# Substitutions in a nanobody against a 2Fe-2S ferredoxin-type protein

The target was a 2Fe-2S ferredoxin-type domain-containing protein from Burkholderiales.

Target sequence: MTDTPDPTDSAAYAVTLLPGQWRFLATGDDTLLAAAARAGVRIPSACRNGTCRTCMCRLAQGEVAYPGGRPGLTADEMEEGWILACVARPRADLRIDAPGASALEKTTPRPIITGPRR

Starting nanobody (both chains numbered sequentially): EVQLVESGGGLVQPGGSLRLSCAASGFTFVISAMSWVRQAPGKGLEWVATINAYGDYTYYVDSVKGRFTISRDNAKKSLYLQMNSLRAEDTAVYYCARPYWTYYDNPDEPEIDHRGQGTLVTVSS

The predicted pose of the binder on its target:
């Protein structure tokens, strides 16, 4: 029915991870790691703050930004298309070489633990 | 507000079949993976199955592989679990859930966030 998003409300970008062709949607407010996990796709990570480079993958097409601060990449790496998925946020549809991506097959079942907000 | 409403449970004999449904509202269903979890009487929550946002990849706990099928209809914002060859050990309250990201847990492995009261499946001879 509505396959054209409202430009003011739903700047969702299509993300494709290669070679496995793992696909998900992410908004410009999502880190790629969080959007992938929400969609059932795992991207390897460790530090999750952009310093250890475990989530490093290569942008084949598209554009990302780092509104939370400078990533732990050199200027040359960024120019060559390297990104840190744990802190990068999409600004266009993306194709990413991420050979470490896999299915997020299981999740940890937990009851809702926190107070009245959640 | 996020709502997940499960239905389709009931009493069934061993070897029988049931199809569970989950109606979702209050969030963008099409961008989210969805899971089924279950809780047997007096036991903790057990993950059963997960389907990715596009619905082209499905994952199951070993004890249900070949018997259960998870599916989704993004146009109807609905999640399904087809359960065949049911056994007494499948008796549980079944909940649908979505991944939930918390900063203080393992961010690579999101938690299951269950909403609503679940639907009871009883497999008894």
């Amino acid at each position: 029915m509505t396959d054209t998003p409202d430009p003011t409300d739903s700047a969702a970008y299509a993300v494709t991870l290669l070679p496995g062709q793992w696909r998900f949607l992410a908004t410009g407010d999502d880190t790629l790691l969080a959007a992938a996990a929400r969609a059932g796709v795992r991207i390897p990570s460790a530090c999750r703050n952009g310093t250890c480079r475990t989530c490093m993958c290569r942008l084949a097409q598209g554009e990302v930004a780092y509104p939370g601060g400078r990533p732990g990449l050199t200027a040359d790496e960024m120019e060559e298309g390297w990104i840190l998925a744990c802190v990068a946020r999409p600004r266009a549809d993306l194709r990413i070489d991420a050979p470490g991506a896999s299915a997020l097959e299981k999740t940890t079942p937990r009851p809702i633990i926190t107070g009245p907000r959640r | 507000e996020v709502q997940l409403v499960e239905s389709g449970g009931g009493l069934v004999q061993p070897g029988g079949s049931l199809r569970l449904s989950c109606a979702a509202s209050g969030f963008t269903f099409v961008i989210s993976a969805m899971s089924w979890v279950r809780q047997a009487p007096g036991k903790g929550l057990e993950w059963v199955a997960t389907i990715n946002a596009y619905g082209d990849y499905t994952y199951y706990v070993d004890s249900v592989k070949g018997r259960f099928t998870i599916s989704r209809d993004n146009a109807k914002k609905s999640l399904y679990l087809q359960m065949n060859s049911l056994r007494a050990e499948d008796t549980a309250v079944y909940y649908c859930a979505r991944p939930y990201w918390t900063y203080y847990d393992n961010p690579d492995e999101p938690e299951i966030d269950h909403r609503g009261q679940g639907t009871l499946v009883t497999v008894s001879s």

Every structure and outcome here was predicted by a model, and none was tested experimentally.

## P110->I

Binder P110, in CDR3, became isoleucine. Its partners were unknown, because the starting design, the first baseline, could not be placed reliably on the target. With P110->I, predicted binding weakened relative to the baseline. The variant's placement was also uncertain, so contacts offered no explanation. Proline stayed.

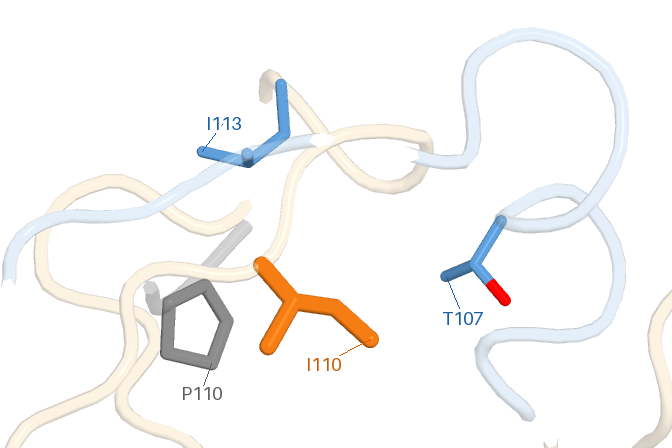
P110->I near target T107 and I113, with the old binder overlaid on the new pose, the old side chain gray, the new one orange and target residues blue. Each close-up shows one of several predicted models, with close polar atoms joined by dashes; the text follows the consensus of the predictions, so the two can differ.

## Y57->I

In CDR2, isoleucine replaced binder Y57, whose contacts were likewise unknown. Against the baseline, the Y57->I variant lost on predicted affinity. No dependable pose emerged to show whether the ring or its hydroxyl had mattered, and tyrosine was retained.

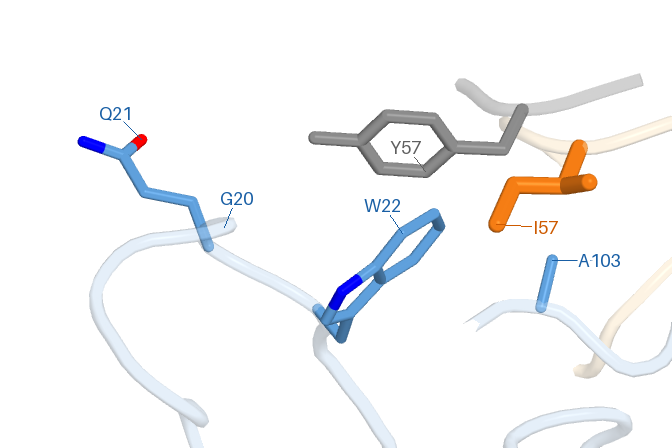
Y57->I with target G20, Q21, W22 and A103.

## I31->L

Binder I31, a CDR1 residue with no assignable partners, was exchanged for its isomer leucine. All told, the I31->L variant was predicted to bind the target more strongly. The complex now had a credible pose, with L31 resting against target L25, on a strand, and R38, in a helix. Leucine branches one carbon farther from the backbone than isoleucine, which may have let it fit against target L25 and the nonpolar stem of R38. This variant became the baseline.

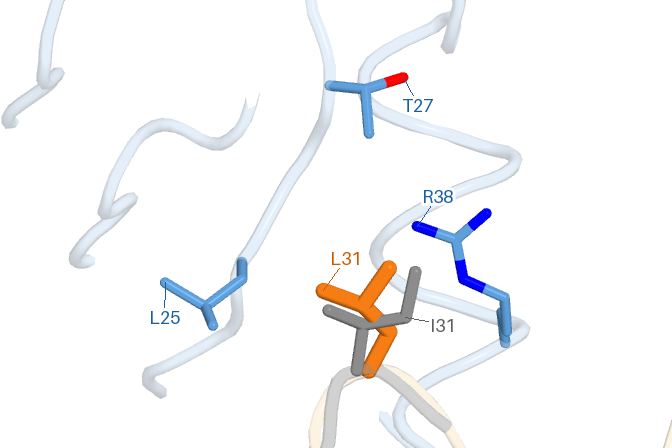
I31->L with target L25, T27 and R38.

## N52->Y

Binder N52, in CDR2, only grazed target A39 and was changed to tyrosine. Predicted binding for N52->Y fell far below that of the baseline. The model could no longer settle on a pose, perhaps because there was no room for a large ring so near the target helix. Asparagine stayed.

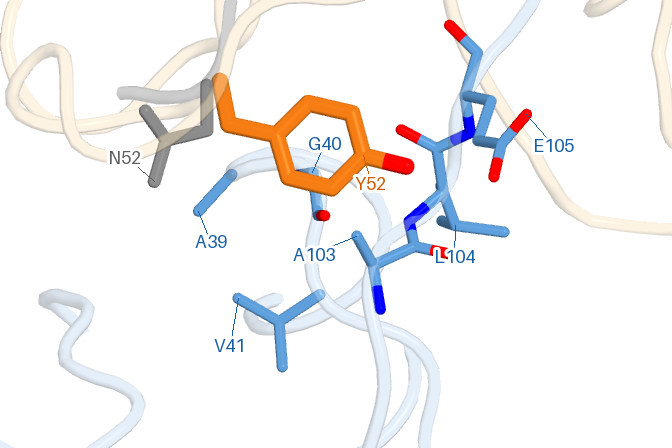
N52->Y overlaid on the earlier pose, near target A39, G40, V41 and L104.

## D105->K

This substitution reversed the charge of binder D105, a CDR3 residue in faint contact with target A46. Against the baseline, the D105->K variant lost heavily on predicted affinity and was dropped. It had no reliable pose. Losing so slight a contact hardly explained this, although repulsion from target arginines was one possibility.

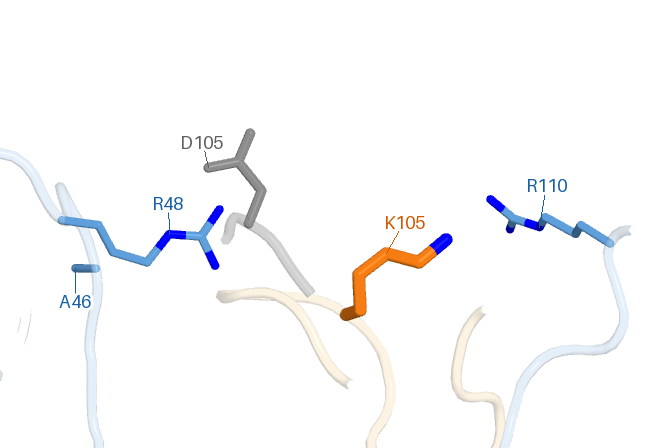
D105->K overlaid on the earlier pose, near target A46, R48 and R110.

## Y54->L

Leucine replaced binder Y54, which lay in CDR2 against target strand residues R23 and F24. All told, the Y54->L variant was expected to bind more tightly. L54 kept both partners and added target L25, while the pose shifted and binder P99 met target T107. The smaller, nonpolar side chain probably sat more snugly along the strand, sharing target L25 with binder L31. The substitution was carried forward.

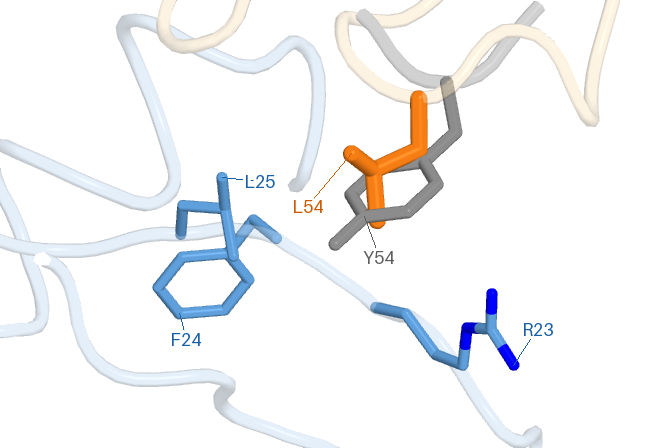
Y54->L with target R23, F24 and L25.

## Y57->R/W101->Y/T102->D

Three binder residues changed together. Y57 had leaned on target W22, and in CDR3, W101 had touched target A37 and L104 while T102 had no lasting partner. With Y57->R/W101->Y/T102->D, predicted binding improved relative to the baseline.

R57 stayed against target W22 and formed hydrogen bonds to the backbone of G20 and Q21. Y101 kept the tryptophan's partners and added target R38, whereas D102 remained unengaged. In the shifted pose, binder D108 formed a salt bridge with target R42 and binder W47 reached target E105, although binder P110 left target T107.

Arginine plausibly suited this site because it can lie along an aromatic ring while donating hydrogen bonds to backbone carbonyls. Still, no substitution could be credited alone, and all three entered the baseline.

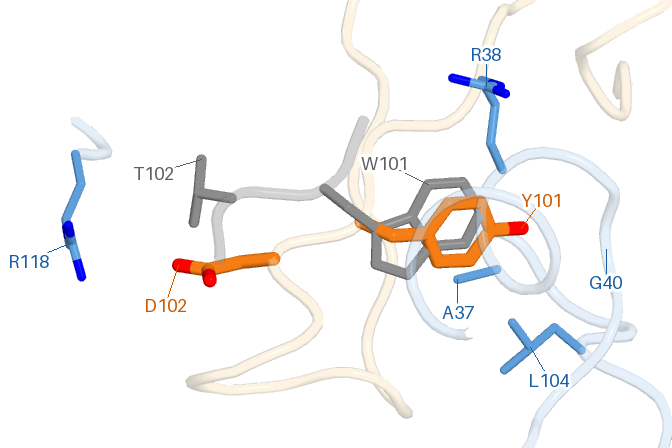
W101->Y/T102->D with target A37, R38, G40, L104 and R118.

## L31->I/L54->F/R57->L

Before these substitutions, binder L31 touched target L25 and R38, with a backbone hydrogen bond to the latter. Binder L54 covered target R23 to L25, and binder R57 engaged target G20 to W22. Against the baseline, the L31->I/L54->F/R57->L variant lost by a wide margin on predicted affinity.

No trustworthy pose remained. Leucine could not supply arginine's side-chain hydrogen bonds, and phenylalanine restored bulk at position 54, but isoleucine at position 31 might have been enough by itself. The baseline stood.

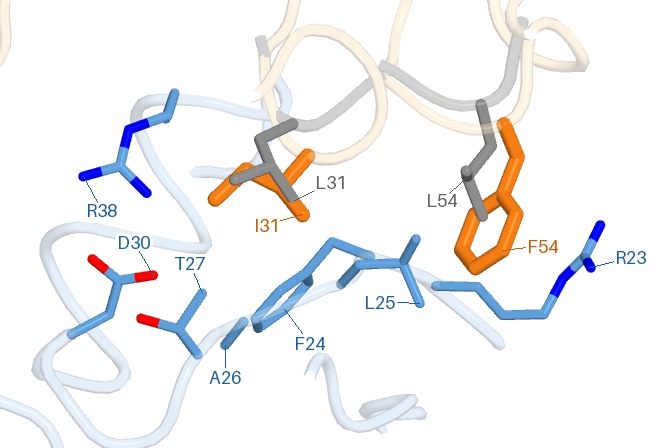
L31->I/L54->F with target R23, F24, L25 and R38.

## R57->W/Y59->R/E109->Y

Here binder R57, the partner of target G20 to W22, changed along with Y59, which rested on target A103 and E105, and binder E109, which had no consistent contact. For R57->W/Y59->R/E109->Y, computed binding weakened sharply relative to the baseline.

W57 touched target W22, G40, A103 and E105 but made no hydrogen bonds to the target backbone. R59 kept only target E105, and Y109 brushed target T107 and R110. As the pose moved, binder Y103 and Y104 reached target R48, while binder S35, L45 and W47 lost contacts with target T107, P109 and K106, respectively. The new contacts apparently did not make up for a looser hold on that loop, and the variant was set aside.

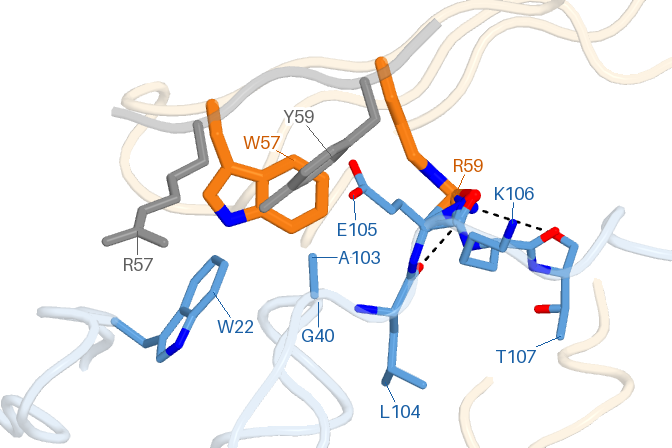
R57->W/Y59->R with target W22, G40, A103 and E105.

## L31->A/T50->K/L54->Q

This variant altered both binder leucines that met target L25, together with binder T50 in CDR2, which hydrogen-bonded to the backbone of target E105. All told, L31->A/T50->K/L54->Q was predicted to bind far more weakly. Its position on the target became uncertain. Shortening one leucine and making the other polar probably eroded the hydrophobic patch, and lysine may have been too long for threonine's place. These effects could not be separated, and none of the changes was kept.

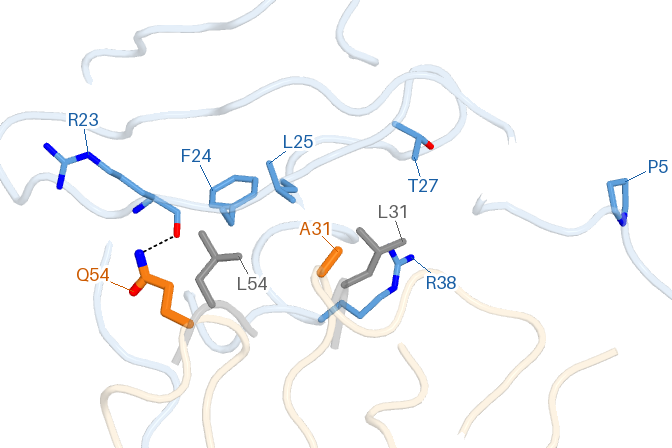
L31->A/L54->Q with target R23, F24, L25 and R38.

## T50->I/L54->I/D102->E

Isoleucine replaced both binder T50, bonded to the backbone of target E105, and binder L54, which lay along target R23 to L25. The unengaged binder D102 became glutamate. With T50->I/L54->I/D102->E, predicted binding dropped steeply relative to the baseline.

I50, lacking a hydroxyl, lost the hydrogen bond and merely skimmed target T107. I54 retained only target R23, and E102 found no steady partner. The pose shifted, bringing binder V37 and W47 onto target P109, but W47 left target E105 and T107, and binder S35 lost its bond to T107. Poorer fit at both strand and loop was the likely cause. The baseline was unchanged.

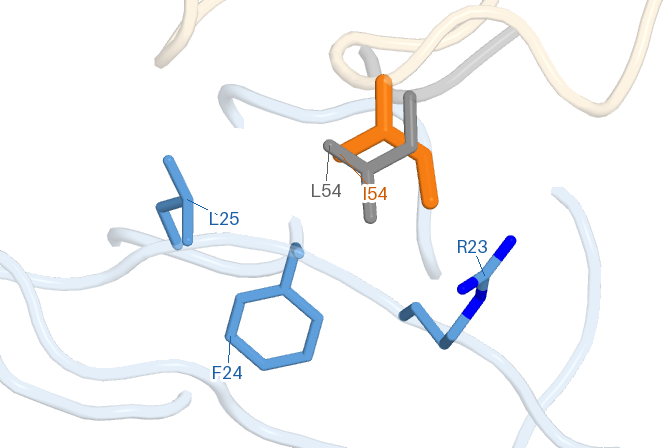
L54->I with target R23, F24 and L25.

## R57->I/Y100->F/D105->E

Of these binder residues, only R57 had stable partners, target G20 to W22. Y100 and D105, in CDR3, received conservative substitutions. Against the baseline, the R57->I/Y100->F/D105->E variant lost badly on modelled affinity.

I57 still touched target W22 but could not bond to the neighboring backbone, and F100 met target R117. In the altered pose, binder S35 again lost target T107, and binder W47 lost target E105 and T107. The missing arginine hydrogen bonds were a reasonable suspect, although the CDR3 changes could have contributed. The variant was discarded.

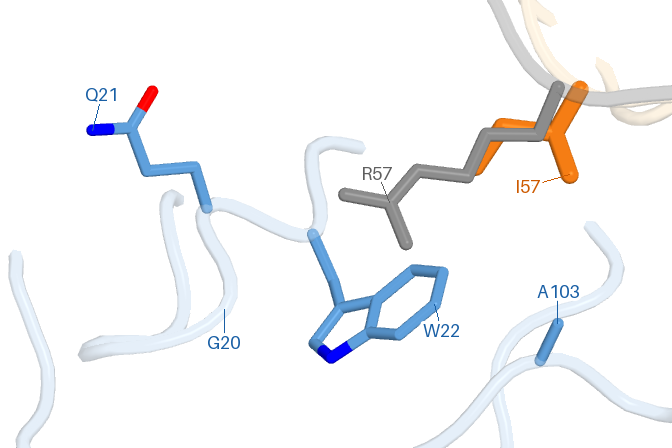
R57->I with target G20, Q21, W22 and A103.

## L31->I

Binder L31, which sat against target L25 and R38 and made a backbone hydrogen bond to R38, was now changed alone. All told, the L31->I variant was predicted to bind the target much more weakly. The model no longer placed it with confidence, even with the other accepted substitutions present. Since the two isomers are similarly hydrophobic, side-chain shape was probably what mattered. Leucine stayed.

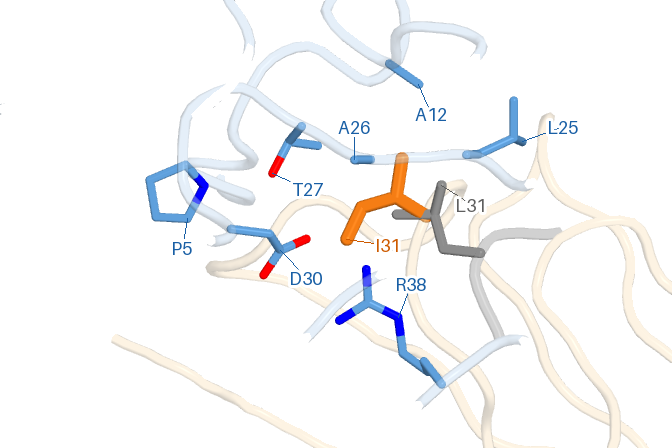
L31->I with target L25, A26, T27 and R38.

## Y104->A

Binder Y104, in CDR3, had no persistent target contact and was trimmed to alanine. For Y104->A, predicted binding was essentially unchanged relative to the baseline. A104 lightly touched target R48, and binder D108 lost its close packing against target R42. The ring seemed to contribute little, but with no clear gain the baseline kept tyrosine.

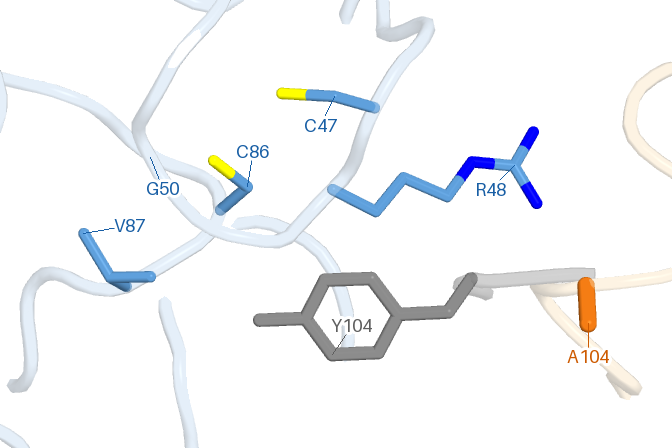
Y104->A with target C47, R48, G50, C86 and V87.

## Y104->W

The same unengaged binder Y104 was enlarged to tryptophan. Against the baseline, the Y104->W variant roughly tied on predicted affinity. W104 lay against target R48 and made a backbone hydrogen bond to it, but the pose shifted and binder Y101 lost target R38. Gain and loss may have cancelled or, given the alanine result, this position may simply have mattered little. Tyrosine again stayed.

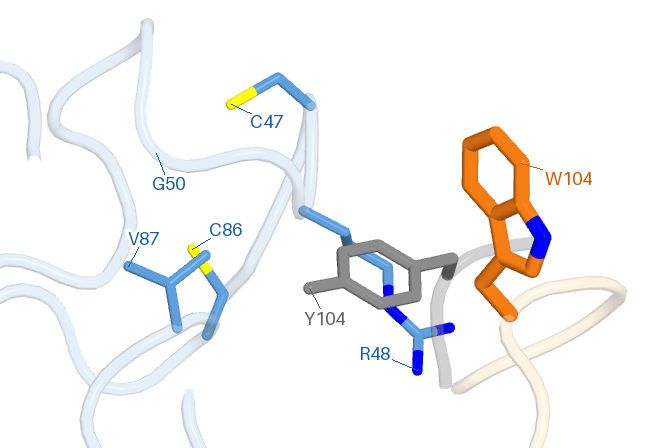
Y104->W with target C47, R48, G50, C86 and V87.

## L54->Y/D102->T/Y103->G

Binder L54, on target R23 to L25, and binder D102 returned to their starting identities, while Y103 became glycine. Neither of these CDR3 residues had a steady partner. All told, the L54->Y/D102->T/Y103->G variant was expected to bind far less tightly.

Y54 reached only target R23, and G103 grazed target L33. With the change in pose, binder Y104 met target R48, but binder L31 lost its backbone bond to target R38. Tyrosine's reduced contact agreed with the earlier preference for leucine, and glycine may also have loosened CDR3. The variant was not kept.

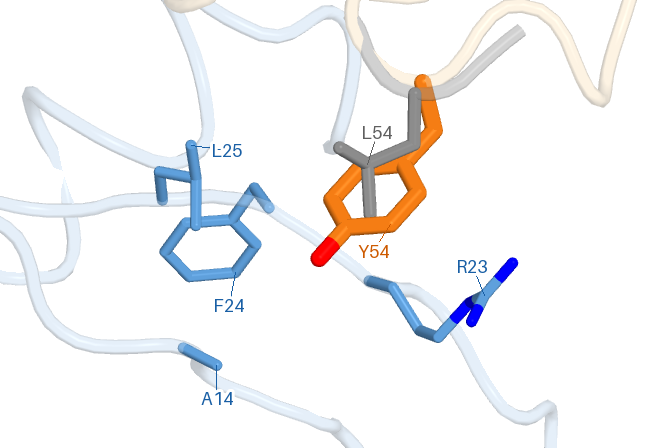
L54->Y with target A14, R23, F24 and L25.

## T28->I/T50->Y/Y101->F

Binder T28, in CDR1, touched target P7 and hydrogen-bonded to the backbone of D6. Binder T50 bonded to the backbone of target E105, and binder Y101 rested on target A37, R38 and L104. With T28->I/T50->Y/Y101->F, predicted binding weakened greatly relative to the baseline.

No reliable pose was found. Both threonine hydrogen bonds were presumably lost, and a ring at position 50 may have crowded the target loop. The effect of F101 could not be separated from these, and the baseline held.

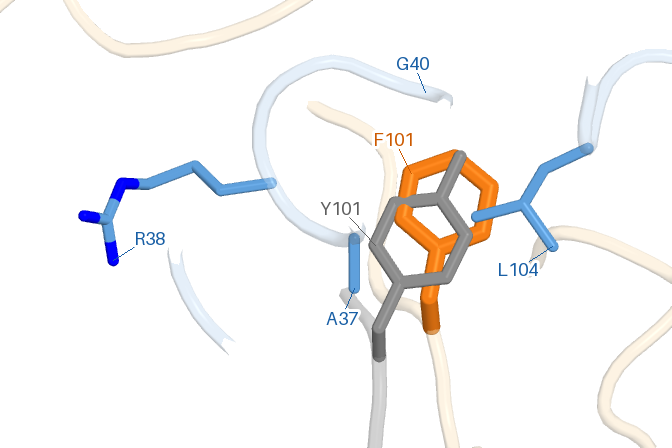
Y101->F with target A37, R38, G40 and L104.

## The resulting design

The best design overall carried I31->L/Y54->L/Y57->R/W101->Y/T102->D. It had a confidently modelled interface and was predicted to bind far better than the start.

Final sequence: EVQLVESGGGLVQPGGSLRLSCAASGFTFVLSAMSWVRQAPGKGLEWVATINALGDRTYYVDSVKGRFTISRDNAKKSLYLQMNSLRAEDTAVYYCARPYYDYYDNPDEPEIDHRGQGTLVTVSS

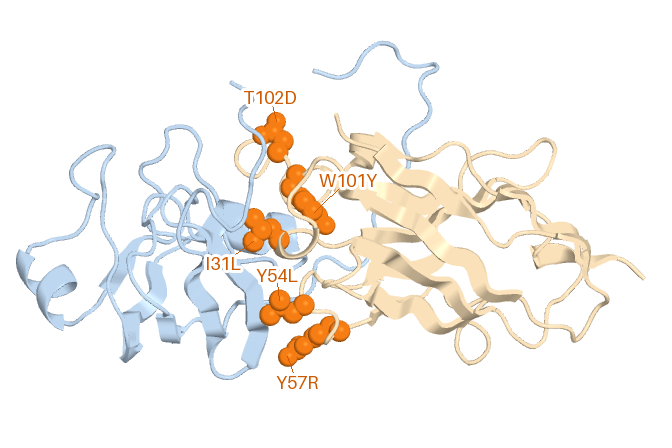
The whole final complex, with the target pale blue, the binder pale orange and side chains that differ from the start as orange spheres.

## What the target wanted from a binder

The predictions most clearly favored leucine at binder positions 31 and 54, covering the target's R23 to L25 strand and helix residue R38. Both preferences were supported by single substitutions. Binder A33 and A53 added backbone hydrogen bonds to target R38 and A39.

On the less direct evidence of combined substitutions, the predictions favored arginine at binder position 57 for target G20 to W22, and a small hydroxyl-bearing threonine at 50 for the backbone of target E105. The best design also placed an aromatic ring at 101 against target A37, R38 and L104. Binder S35, L45, W47, Y59, P110 and I112 held the target loop from A103 to P109, while acidic binder D108 and E111 paired with target R42 and R110.

The changes to avoid were isoleucine at binder position 31, tyrosine at 52 or 54, lysine at 105, and isoleucine at 57 or 110. Every combination with a larger residue at 50 or a hydrophobic replacement for R57 also fared poorly, whereas position 104 tolerated both small and large side chains. New contacts with target R48 never came with better predicted binding, so the predictions favored preserving the fit across the target's strand, helix and loop over reaching for additional surface.